Mutations in a minibinder designed against YceD

The starting design is a 72-residue minibinder modelled against the large ribosomal RNA subunit accumulation protein YceD from Gammaproteobacteria. It lays its fourth strand alongside a target strand and its second helix against the target's N-terminal segment. All structures and binding outcomes here are computed, not measured.

Target sequence: MYNRALMSLALPSRLDPWRAVDNRSVFVGRLPLSDLSRLRGSLLDAAGDVRFRLAFSRDEARRAVLCCEVAATLRLCCQRCLGALDHEVNSSTLLALVSGIDEERRLPECYDPLPVGDEPIRPGDLIEDELLLGLPQIPMHERVVCARQIPDVNLARARSGGANPFAVLAELERGR

Starting binder sequence: MPSEEERRVKELSREELEEFIEELIERFGGFEDWLRRNLREIRREGIDGEVIIKDGKLIIRVEGEIVFSQEA

Predicted structure:
Amino acid sequence: MYNRALMSLALPSRLDPWRAVDNRSVFVGRLPLSDLSRLRGSLLDAAGDVRFRLAFSRDEARRAVLCCEVAATLRLCCQRCLGALDHEVNSSTLLALVSGIDEERRLPECYDPLPVGDEPIRPGDLIEDELLLGLPQIPMHERVVCARQIPDVNLARARSGGANPFAVLAELERGR
Amino acid sequence: MPSEEERRVKELSREELEEFIEELIERFGGFEDWLRRNLREIRREGIDGEVIIKDGKLIIRVEGEIVFSQEA
């Protein structure tokens, strides 16, 4: 019961980013990973939370910016051994609020564009975007961890079969 | 309302909380519906929530951690 109230406090479902910049609003909290519908399909399970800090402000040039910090442990399926893999995401992204292509072209390299108009933004989507960007294309353990999970008999037969053309490919596929 | 203040939400009666919320909205504005819903829920559930006004900022802490802040 108590944790539901805390999750409700975490983040407005929609907010006006220009008002948040003017007020220098800061939102800090946690969202259950199970609520992140676009991310959930990539996870082995959706237990746990993402932690976030969204800080709206202006930089020294008075540009409207959002500092988006997210941290989570994502449980993924290793594509080599099919076992569970804990993947850490820790990101800090500076987003500049822009309302057109000309503003995007003028951004310093330290900013990513956040296109905004008169409509509210969905801050939960921004957090989910950061997690999606943090996913590896092919989740895999480091080779040492996967080697402990692969039966030695199968590896021994593959190597003892003489020149194994897949040994190089297997190393690349298991690489880390 | 004082320029600096600290209140524990669970120590406020329902009537005191409603009066305090209206003072916060009048002074700080923004996110009015979100503030009303969340401060009422903090009190209803007996959550350890603090509202701090300091240096022109509104700060809300839940179980000792800052969860929201803004300037007037």

Binder Val67, Ser69 and Glu71 form backbone hydrogen bonds with target Val28, Val26 and Asn23, respectively. Binder Phe31, Trp34 and Phe68 rest against target Phe27, while binder Trp34, Asn38 and Ile42 meet target Leu9. Each candidate carries binder mutations and is compared with the parent sequence, the best design so far, which is replaced only after a predicted improvement.

If Phe68Trp is made, binding is predicted to be far poorer. Phe68, on the fourth strand, lies against target Phe27, whereas the candidate has no reliable docking position. The larger indole ring may not fit this space.

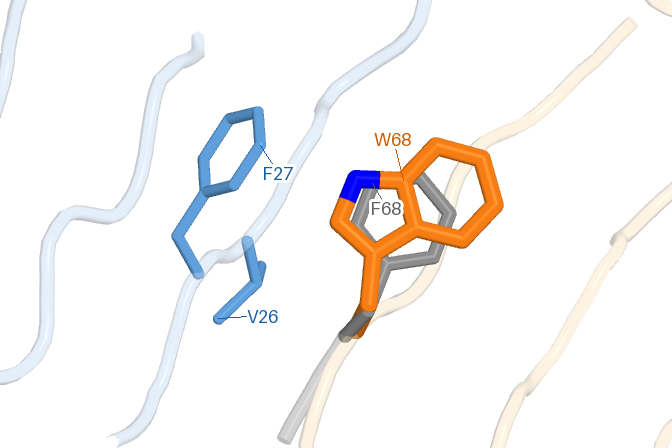
Phe68Trp near target Val26 and Phe27, with the old side chain gray, the new one orange and target residues blue. The close-ups each come from a single predicted structure, whose polar contacts are dashed; a bond that most other predictions lack is treated as absent in the text.

Given Glu41Phe/Glu63Val, predicted binding drops sharply. Glu41 in the second helix only grazes target Ala5, as does loop residue Glu63 with target Leu6. No dependable complex emerges with these acids made hydrophobic, and neither mutation can be blamed individually.

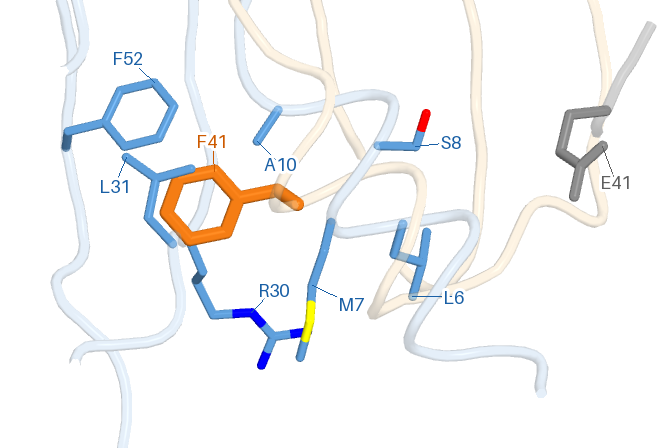
Glu41Phe, overlaid on the parent's pose, near target Leu6, Met7 and Ser8.

With Glu71Lys, the modelled association deteriorates. The end of the fourth strand keeps its backbone bond to target Asn23, but a salt bridge to target Arg24 gives way to neighboring positive charges. Repulsion is the likely cost.

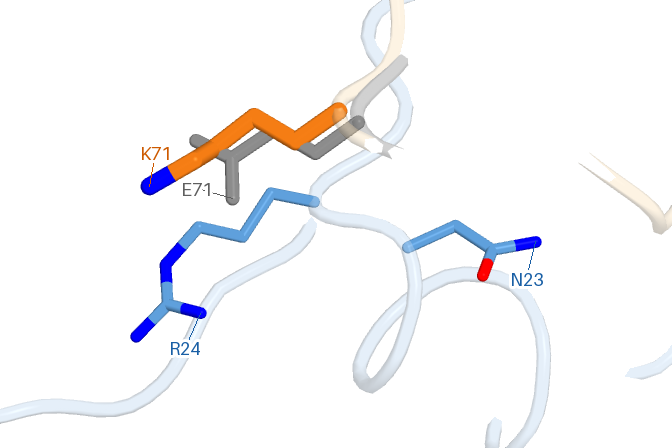
Glu71Lys beside target Asn23 and Arg24.

The Asn38Trp candidate is predicted to bind more tightly and becomes the parent sequence. Asn38 in the second helix touches target Leu9, while tryptophan reaches Leu6, Leu9 and Ala10, plausibly suiting this nonpolar patch better than an amide does. Nearby contacts shift: binder Glu41 gains target Leu9, and binder Ile47 replaces Val62 against target Leu6. Binder Gln70 loses its hydrogen bond to target Ser25.

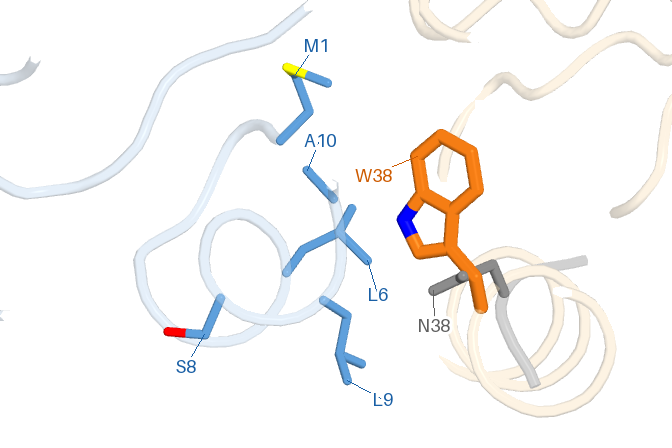
Asn38Trp with target Leu6, Leu9 and Ala10.

For Val67Ile, the prediction is little change. Either residue supplies the strand's backbone bond to target Val28. New hydrogen bonds from binder Trp38 to the target Leu9 backbone and from binder Gln70 to target Ser25 bring no clear benefit.

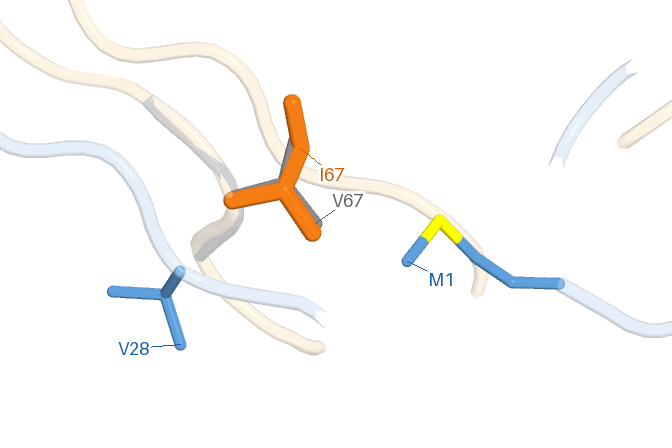
Val67Ile near target Met1 and Val28.

The Phe68Ser candidate is expected to engage the target far less strongly than the parent sequence. Its placement is uncertain, and a small polar serine presumably cannot replace the ring that covers target Phe27.

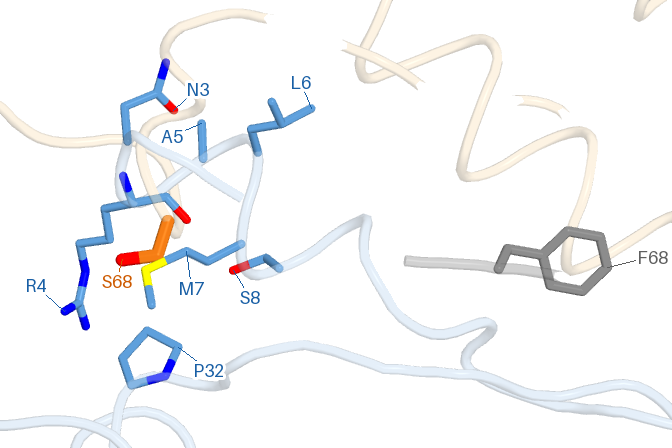
Phe68Ser, overlaid on the parent's pose, with target residues including Ala5, Leu6 and Met7.

If Phe68Glu is made, binding is likely to be much poorer. No convincing arrangement is found for the complex. Glutamate removes the aromatic contact with target Phe27 and would put a charge against a nonpolar surface.

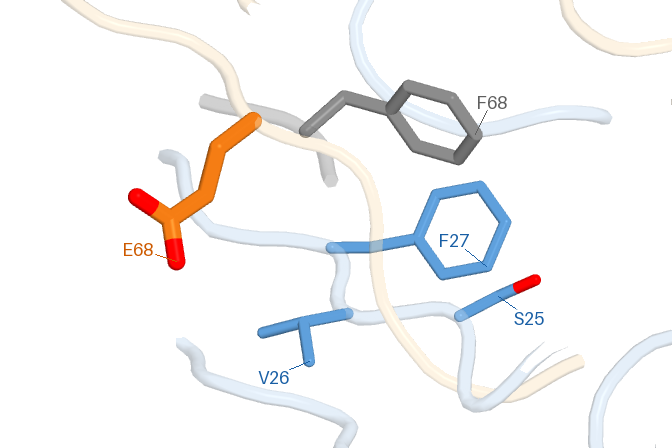
Glu68 of the Phe68Glu candidate, overlaid on the parent's pose, near target Ser25, Val26 and Phe27.

Given Glu63Asn/Glu71Gln, predicted binding stays level. Binder position 63 moves from target Tyr2 to Met1. Gln71 retains the backbone bond to target Asn23 but loses the salt bridge and packing with Arg24, while binder Gln70 regains its bond to target Ser25. The salt bridge appears dispensable in this combination.

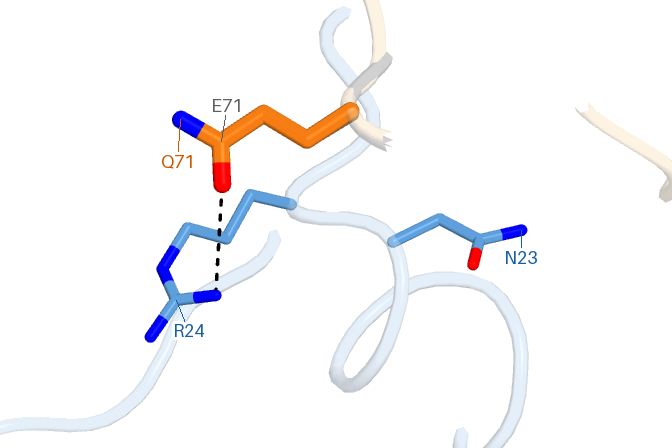
Glu71Gln beside target Asn23 and Arg24.

With Gly30Gln, the modelled association weakens. The loop glycine scarcely reaches target Arg19, whereas glutamine lies against it and hydrogen bonds to its backbone. Binder Phe31 and Glu45 also gain contacts with target Pro12 and Asn3, respectively. These additions do not explain the loss; the loop may need glycine's conformational freedom.

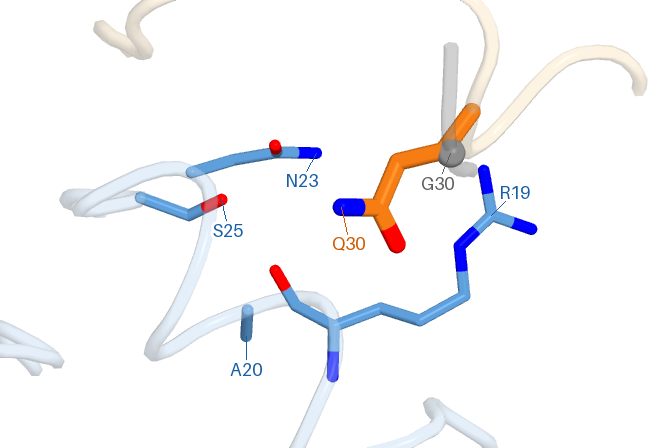
Gly30Gln near target Arg19, Ala20 and Asn23.

The Trp34Phe/Ala72Tyr candidate is predicted to bind less tightly. In the second helix, Phe34 preserves contact with target Ala10, Leu11, Pro12 and Phe27 but lacks the indole NH that can bond to the target Leu9 backbone. Terminal position 72 has no persistent contact either way. The lost bond is a plausible cause, though the mutations are not separated.

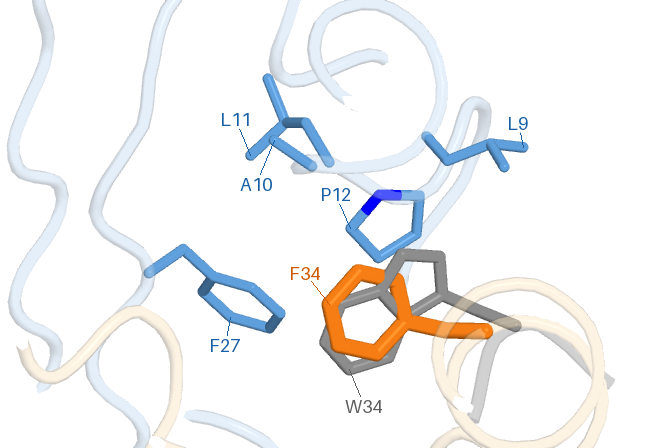
Trp34Phe among target Leu9, Ala10, Leu11, Pro12 and Phe27.

For Ser69Thr/Glu71Gln, the likely result is no change. Both strand positions keep their backbone bonds, to target Val26 and Asn23, and Gln71 substitutes a hydrogen bond for the salt bridge to target Arg24. Binder Gln70 trades packing on target Ser25 for a hydrogen bond. Preserved strand pairing may account for the tolerance.

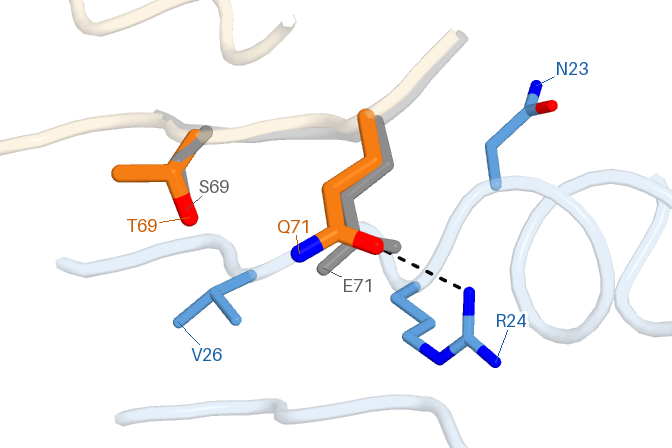
Ser69Thr/Glu71Gln with target Asn23, Arg24 and Val26.

The Glu65Gln candidate is expected to engage the target about as strongly as the parent sequence. Neither residue at this fourth-strand position holds a steady target contact, so the charge probably matters little. The bond from binder Gln70 to target Ser25 again returns without evident gain.

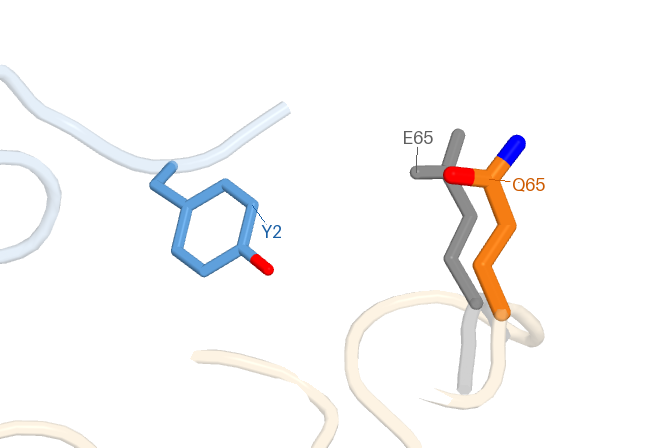
Glu65Gln near target Tyr2.

If Phe68Leu/Glu71Leu is made, predicted binding is far poorer. The candidate gives up the ring facing target Phe27 and the acid facing Arg24, and cannot be placed with confidence. Earlier results make position 68 the stronger suspect, but do not clear Leu71.

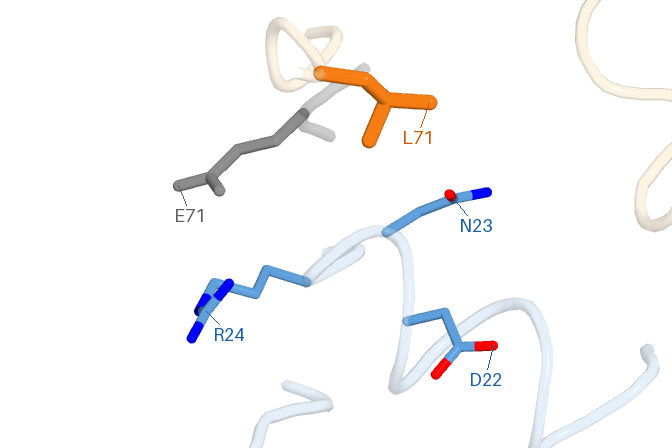
Glu71Leu, overlaid on the parent's pose, near target Asp22, Asn23 and Arg24.

Given Phe31Glu, predicted binding rises, and this candidate becomes the parent sequence. Loop residue Phe31 touches target Leu15, Ala20, Ser25 and Phe27. Glutamate keeps only Leu15 among these and adds a hydrogen bond to the target Asp16 backbone. That polar anchor may be worth more than the lost packing.

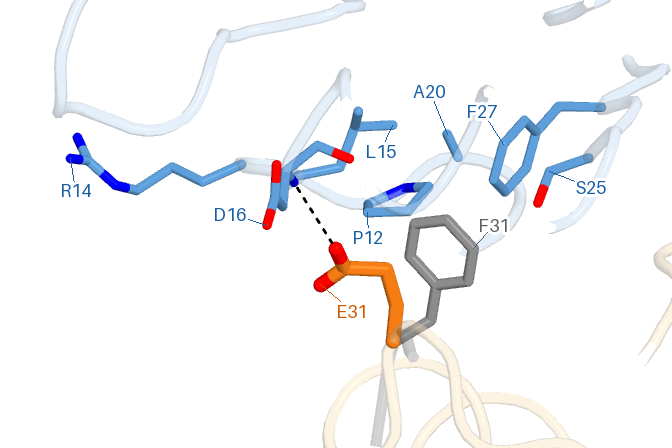
Phe31Glu with target Leu15, Asp16, Ala20, Ser25 and Phe27.

With Val67Ile on this parent sequence, the modelled association deteriorates severely. Val67 here touches target Met1 besides bonding to Val28, and the isoleucine candidate finds no reliable pose. The contacts do not clearly explain why a previously neutral mutation now costs so much, but its effect evidently depends on the surrounding sequence.

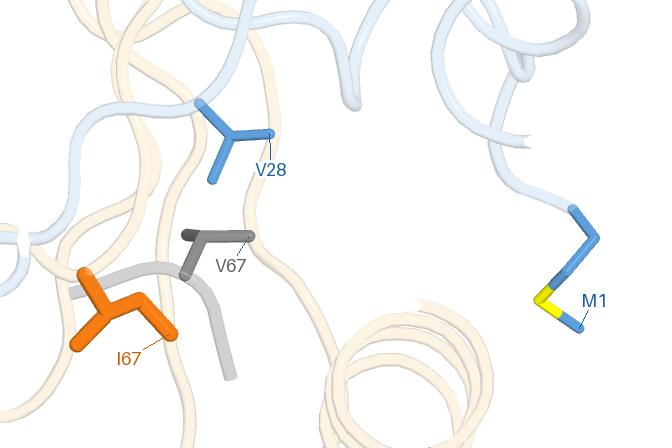
Val67Ile near target Met1 and Val28.

The Trp38Leu/Glu71Val candidate is predicted to bind more tightly and becomes the parent sequence. Leu38 only brushes target Leu6 and Leu9, and both it and binder Trp34 lose target Ala10, while binder Arg37 now meets Leu9. Val71 forfeits the salt bridge but keeps its backbone bond and lies against target Asn23 and Arg24. Valine's preference for strands may help, although neither mutation can be credited alone.

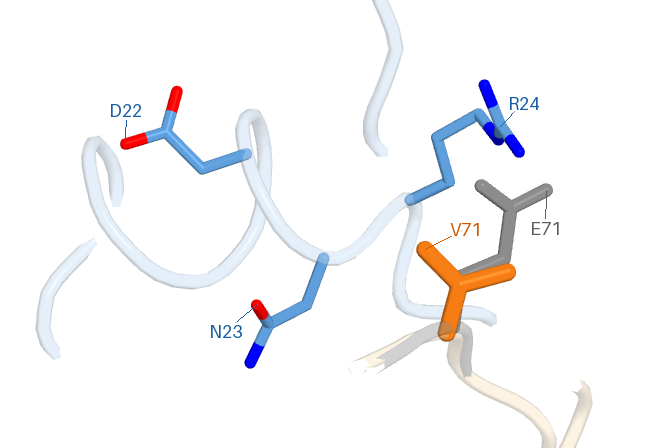
Glu71Val near target Asp22, Asn23 and Arg24.

For Leu38Phe, the prediction is essentially no change. The ring makes fuller contact with target Leu6 and Leu9 than leucine does, which suggests that extra bulk adds little once this position is hydrophobic. Leu38 is retained.

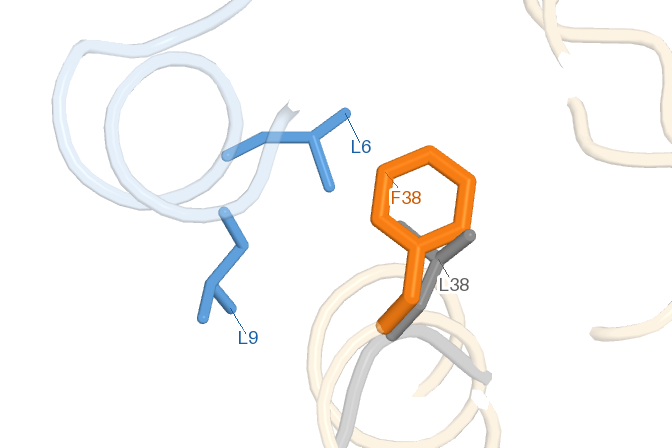
Leu38Phe beside target Leu6 and Leu9.

The Gln70Ile candidate is expected to engage the target much less strongly. Gln70, on the fourth strand, lies against target Asn23 and Ser25, whereas no trustworthy complex is obtained with isoleucine. A branched nonpolar side chain may suit these polar neighbors poorly.

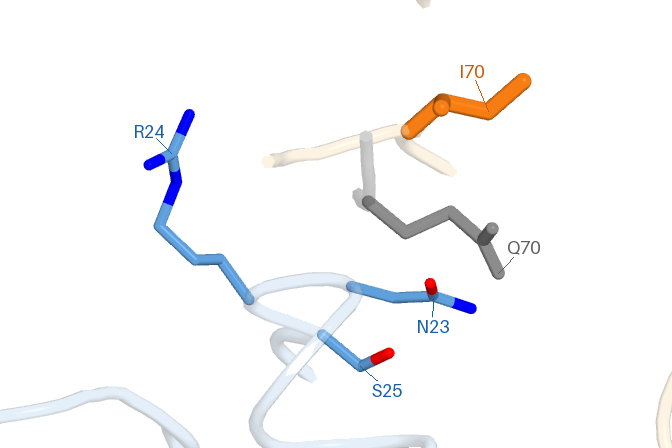
Gln70Ile, overlaid on the parent's pose, near target Asn23, Arg24 and Ser25.

The best design overall differs from the start by Phe31Glu/Asn38Leu/Glu71Val. It is predicted to bind far better, with a confidently modelled interface.

Final binder sequence: MPSEEERRVKELSREELEEFIEELIERFGGEEDWLRRLLREIRREGIDGEVIIKDGKLIIRVEGEIVFSQVA

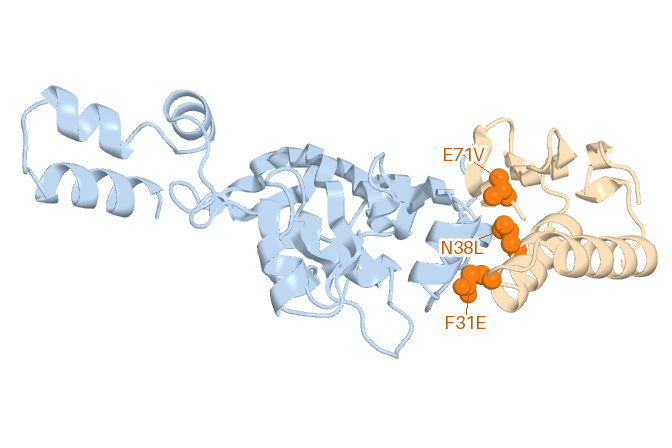
The final complex, with the target pale blue, the binder pale orange and side chains differing from the start as orange spheres.

The predictions favor a binder strand whose positions 67, 69 and 71 bond through their backbones to target Val28, Val26 and Asn23. Along it, they favor phenylalanine at 68 against target Phe27, where neither larger, smaller nor charged replacements hold up, and glutamine at 70 beside target Asn23 and Ser25. Valine is the safer choice at 67. Position 71 accommodates glutamate and, in the combinations tried, glutamine or valine, but a positive charge beside target Arg24 is best avoided.

On the helix, the predictions favor tryptophan at 34, which both covers target Leu11, Pro12 and Phe27 and bonds to the Leu9 backbone, and a hydrophobic residue at 38 facing target Leu6 and Leu9. In the preceding loop they favor glycine at 30 and glutamate at 31, which reaches the target Asp16 backbone. They disfavor isoleucine at 70 and the paired hydrophobic replacements at 41 and 63, and they give no reason to add contacts for their own sake.